# Fitting a nanobody to an SSI family inhibitor

An aspartate on a target loop, held by a cluster of hydrogen bonds, is the landmark of this site. The target is an SSI family serine proteinase inhibitor from Nonomuraea, and the binder is a 118-residue nanobody.

Target sequence: MKGSAIKTMALAVLSGALVAGTALPATAELRPRGTLKISIKTDGGTKTVRLACDPDGGTHPKPKVACDLLRKVKGKPARLRKDDVICTKEYMPHKVRVAGTWRGRKIFFMGTFDNACLMKAAGGALYSF

Starting nanobody: QVQLVESGGGLVQAGGSLRLSCAASGSTSRVGSMGWYRQAPGKQRDFLAVISRSGRTLYADSVKGRFTISRDNAKNTAYLQMNSLKVEDTAVYYCAALDRFDYGQDYWGQGTQVTVSS

Every structure and binding outcome here is computed, and nothing is measured. Numbering runs sequentially along each chain, without an antibody scheme.

Initially, the binder's CDR2 surrounds that aspartate, D84. In CDR3, binder Y103 rests on a largely hydrophobic target patch (R81, V85, F113, L118, A121 and A122). Each candidate makes replacements in the best design so far and is compared with it.

## The aspartate loop and the hydrophobic patch

Q: S to P at position 54, L to I at 58 and Y to R at 103: keep or toss?

A: Toss; predicted binding worsens greatly. Binder S54 normally hydrogen-bonds to target D84, L58 touches target I86, and Y103 covers the patch. No reliable pose emerges. Proline lacks serine's hydrogen-bond donors and arginine brings charge to a greasy surface, but neither is tested alone.

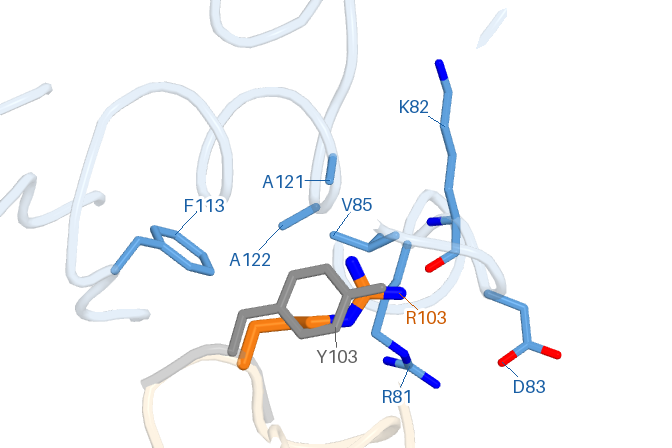
Y to R at position 103, overlaid on the earlier pose, with the old side chain gray, the new one orange and target residues including V85 and F113 blue. Throughout, dashed lines are the polar contacts of just the one model drawn; only those that persist from model to model count as bonds in the text.

Q: Do S to G at position 54, Y to Q at 103 and D to R at 106 hurt binding?

A: Yes, predicted binding suffers badly. The replacements remove a hydroxyl bonded to target D84, the ring on the patch and a salt bridge to target K89. The candidate cannot be placed confidently, so blame stays unassigned.

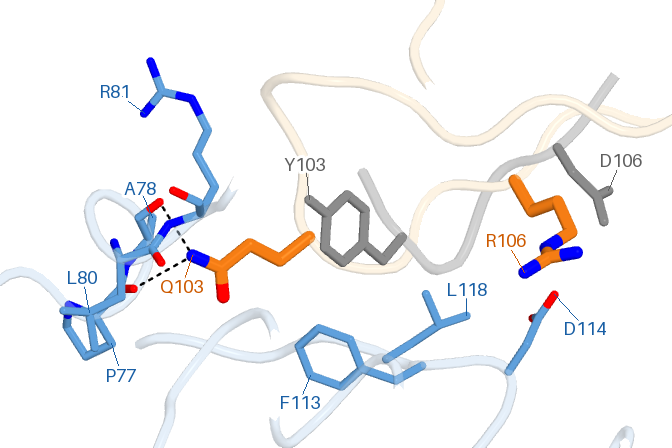
Y to Q at position 103 and D to R at 106, with target R81, F113 and D114.

Q: How do S to T at position 54 and D to S at 106 affect the thermodynamic favorability of binding?

A: It is predicted to rise, and both carry forward. Binder T54 keeps the hydrogen bonds to target D84 and adds packing against it. Binder S106 gives up the salt bridge to target K89 but removes a negative charge near target D114. Either change could explain the gain.

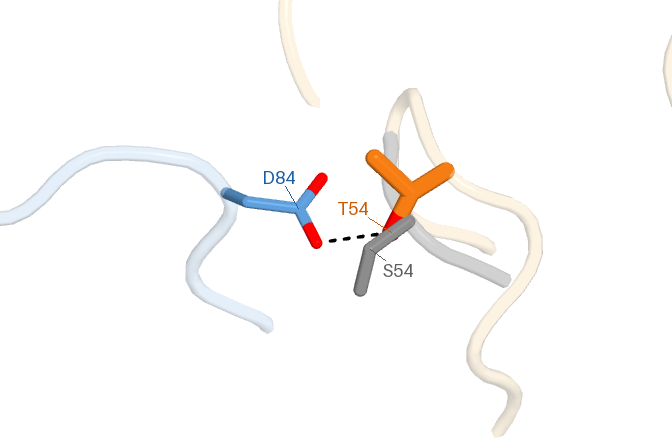
S to T at position 54, with target D84.

## Along the target loop

Q: Is binding gained or reduced with R to Y at position 100?

A: Sharply reduced, in the model. This CDR3 residue trades its salt bridge with target D83 for a hydrogen bond and leans on target R81. Binder F101 loses its backbone hydrogen bond to R81, and framework F47 leaves target T88, suggesting that the ring disturbs the nanobody's seating.

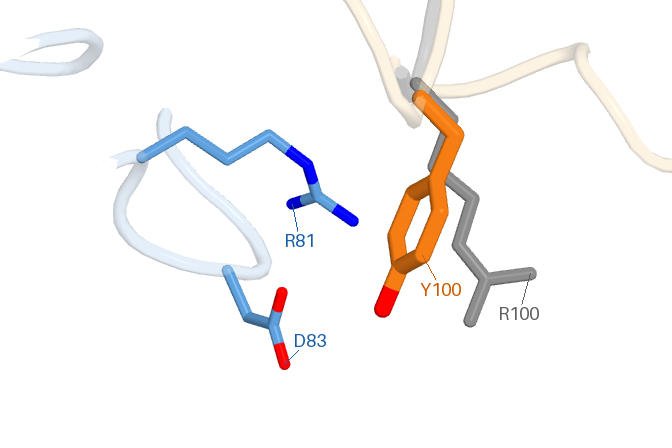
R to Y at position 100, with target R81 and D83.

Q: Does S to G at position 33 make a stronger or weaker binder?

A: Weaker, as computed. In CDR1, S33 only brushes target V85 and I86, while glycine makes no lasting contact. Other contacts rearrange, and binder F101 again loses its bond to target R81. Added flexibility may be responsible.

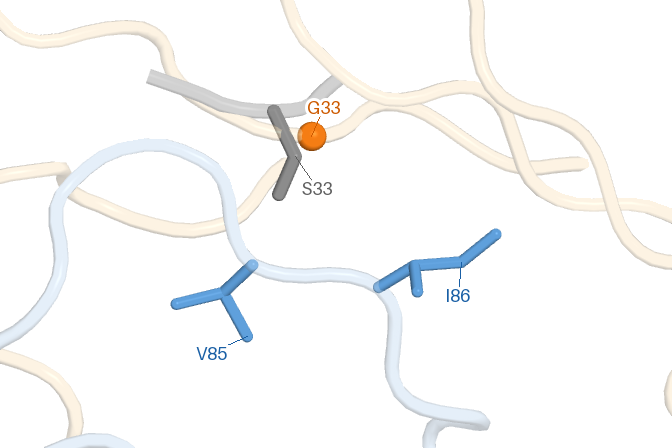
S to G at position 33, with target V85 and I86.

Q: R to Q at position 100: keep or toss, binding-wise?

A: Either; predicted binding is about the same, and binder R100 stays. Glutamine retains the backbone hydrogen bond to target R81 without the salt bridge to target D83, so that bridge appears dispensable.

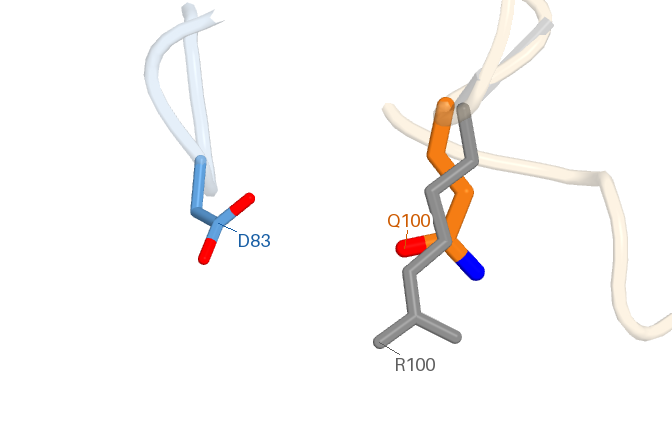
R to Q at position 100, with target D83.

## CDR3 and its surroundings

Q: Do S to T at position 33, S to I at 52 and Y to L at 103 hurt binding?

A: Yes, modelled binding falls steeply. Isoleucine cannot reproduce binder S52's side-chain hydrogen bond to target D84, while the other replacements alter residues facing target V85. Without a dependable pose, this candidate cannot separate their effects.

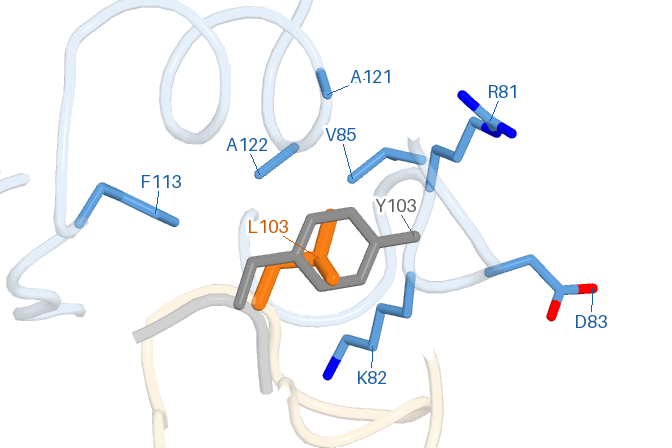
Y to L at position 103, with target R81, V85 and F113.

Q: How does the favorability of binding respond to G to Y at position 104?

A: It is predicted to plunge. Binder G104 lightly grazes target T112 and F113, and the tyrosine candidate finds no trustworthy placement. There is probably too little room for a ring against this strand.

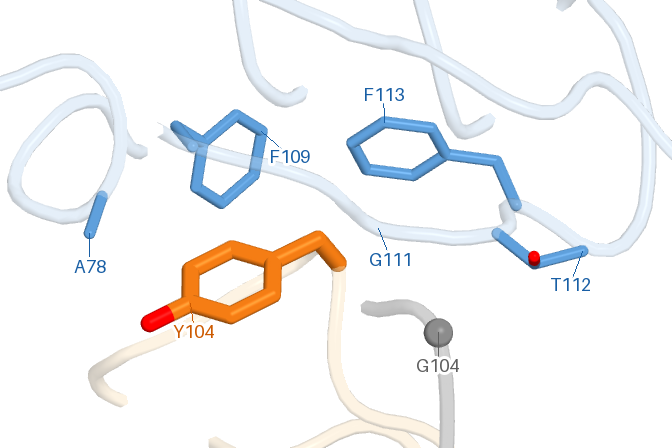
G to Y at position 104, with target G111, T112 and F113.

Q: Is binding gained or reduced with R to I at position 100 and S to G at 106?

A: Greatly reduced, by prediction. Binder R100 engages target R81 and D83, and S106 skims target D114; the new contacts are uncertain. A branched side chain or a flexible glycine might reshape CDR3.

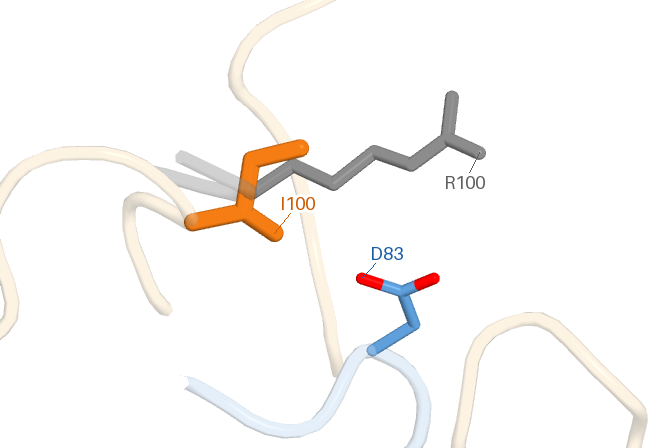
R to I at position 100, with target D83.

Q: With L to F at position 98, is the binder stronger or weaker than the best design so far?

A: Weaker, in the model. The ring retains leucine's contact with target L118 and reaches target K89. However, binder S52 loses packing against target D84, and F101 its bond to target R81. The added bulk may displace these neighbors.

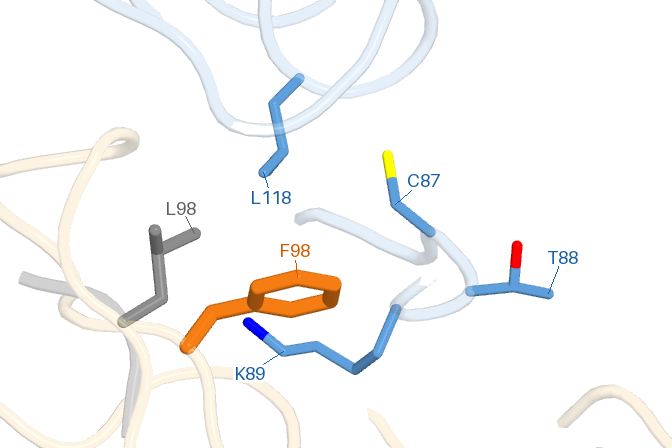
L to F at position 98, with target K89 and L118.

Q: S to A at position 33 and Y to G at 103: keep or toss?

A: Toss; expected binding is far worse. Binder S33 makes only glancing contact, whereas Y103 spans the patch. Uncovering that surface is a plausible cause, though the replacements come together and yield no reliable pose.

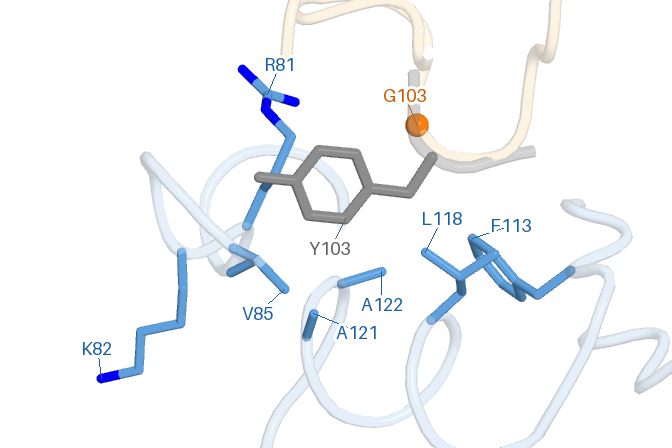
Y to G at position 103, overlaid on the earlier pose, with target V85, F113 and A121.

Q: Does Y to L at position 103, alone, hurt binding?

A: No, it is predicted to help, and it carries forward. Leucine loses the hydrogen bond to target K82's backbone but still nestles against target R81, V85, F113, A121 and A122. Binder R56 and L58 gain packing on target I86, and binder L98 on target V85. A compact hydrophobic group may let the surfaces settle together. The earlier loss involving this leucine therefore points to the replacements at 33 or 52, or to the combination.

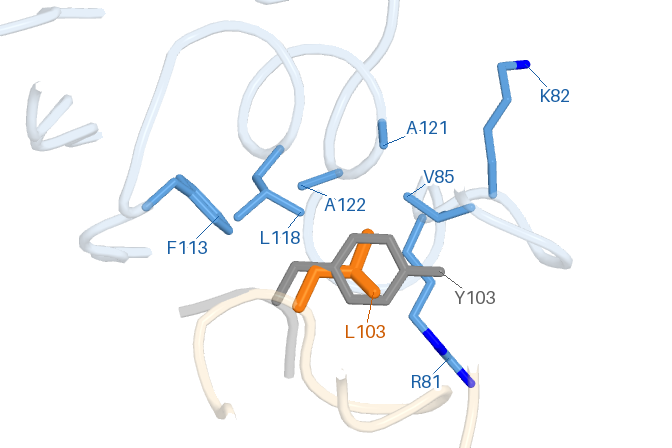
Y to L at position 103, with target K82, V85 and F113.

## The target strand and the CDR2 contacts

Q: How is the favorability of binding affected by R to V at position 56, F to K at 101 and G to M at 104?

A: It drops steeply, as computed. Binder V56 still touches target I86 but loses arginine's salt bridge and hydrogen bond to target D84. Binder K101 swaps packing on target R81 for a backbone hydrogen bond. Binder M104 spreads over target F109 and G111 through F113, while L103 leaves target R81. Losses along the loop may outweigh the added strand contact.

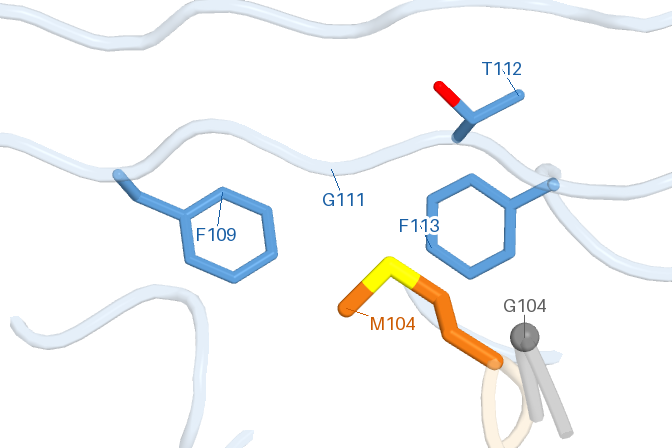
G to M at position 104, with target F109, G111, T112 and F113.

Q: Is binding gained or reduced with R to D at position 56, R to W at 100 and G to D at 104?

A: Heavily reduced, by prediction. No convincing pose remains. Binder D56 could repel target D84, tryptophan could crowd target R81, and binder D104 could bury charge against the strand, but none is isolated.

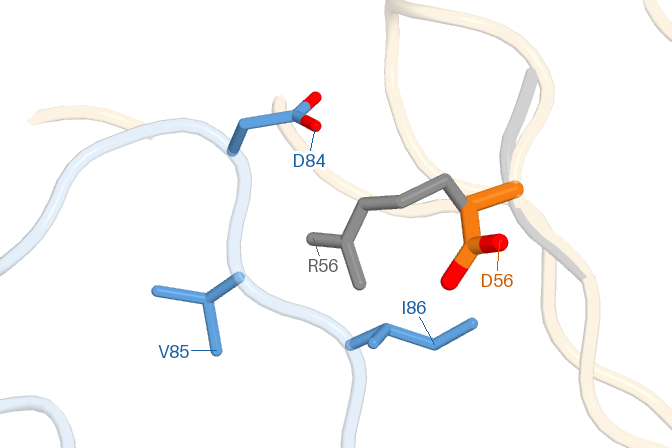
R to D at position 56, overlaid on the earlier pose, with target D84, V85 and I86.

Q: Do G to S at position 104, Q to K at 105 and S to T at 106 make a stronger or weaker binder?

A: Stronger, in the model, and all three carry forward. Where contact was faint, binder S104 now lies against target G111 and F113, and binder T106 hydrogen-bonds to target D114. Position 105 has no steady contact before or after. Small polar groups seem to suit this edge, though no single replacement can take the credit.

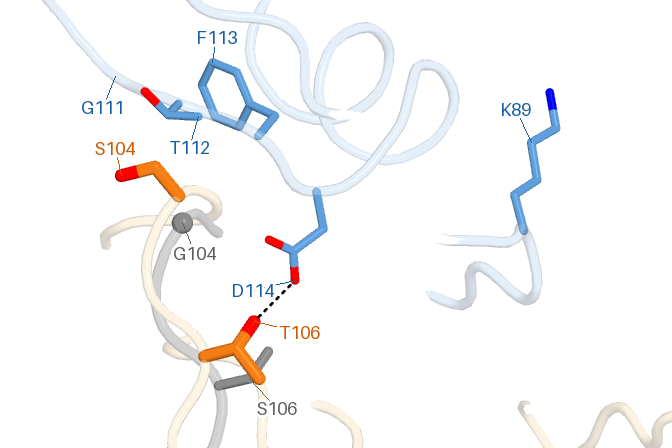
G to S at position 104 and S to T at 106, with target G111, F113 and D114.

Q: L to E at position 98 and L to A at 103: keep or toss?

A: Toss; predicted binding worsens greatly. Binder L98 normally covers target V85 and L118, alongside L103 on the patch. The new pose is unresolved, but adding charge and trimming a side chain probably undermine this hydrophobic packing.

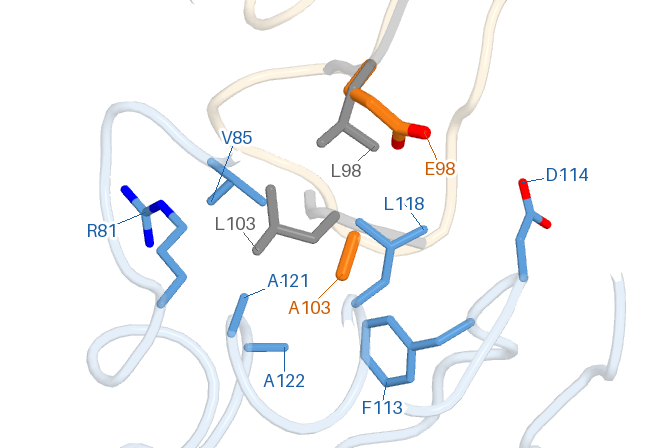
L to E at position 98 and L to A at 103, overlaid on the earlier pose, with target V85, F113 and L118.

## The whole interface

The best design overall carries T54, L103, S104, K105 and T106. It is predicted to bind far better than the start, with a confidently modelled interface.

Final nanobody: QVQLVESGGGLVQAGGSLRLSCAASGSTSRVGSMGWYRQAPGKQRDFLAVISRTGRTLYADSVKGRFTISRDNAKNTAYLQMNSLKVEDTAVYYCAALDRFDLSKTYWGQGTQVTVSS

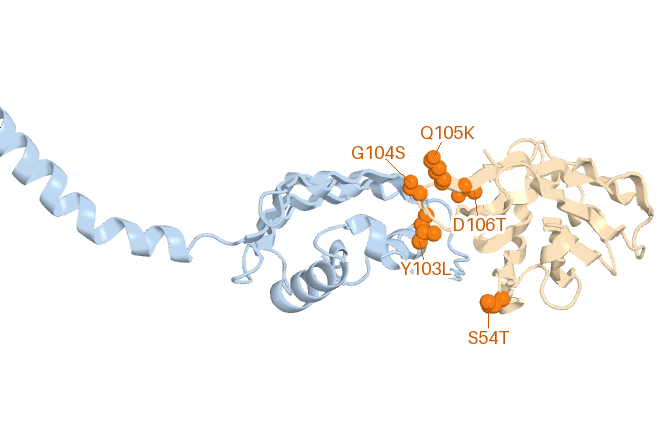
The final complex, with the target pale blue, the binder pale orange and side chains that differ from the start as orange spheres.

The predictions favor two anchors. Around target D84, they favor hydroxyl groups at binder positions 52 and 54 and arginine at 56. On the hydrophobic patch, they favor leucines at binder positions 98 and 103 over the aromatic alternatives tried. Small polar residues suit binder positions 104 and 106, and position 100 accepts arginine or glutamine.

They disfavor tyrosine at binder positions 100 and 104, and glycine at 33. Less directly, the combined replacements caution against stripping hydrogen-bond partners from target D84 or placing charged or tiny side chains on the patch.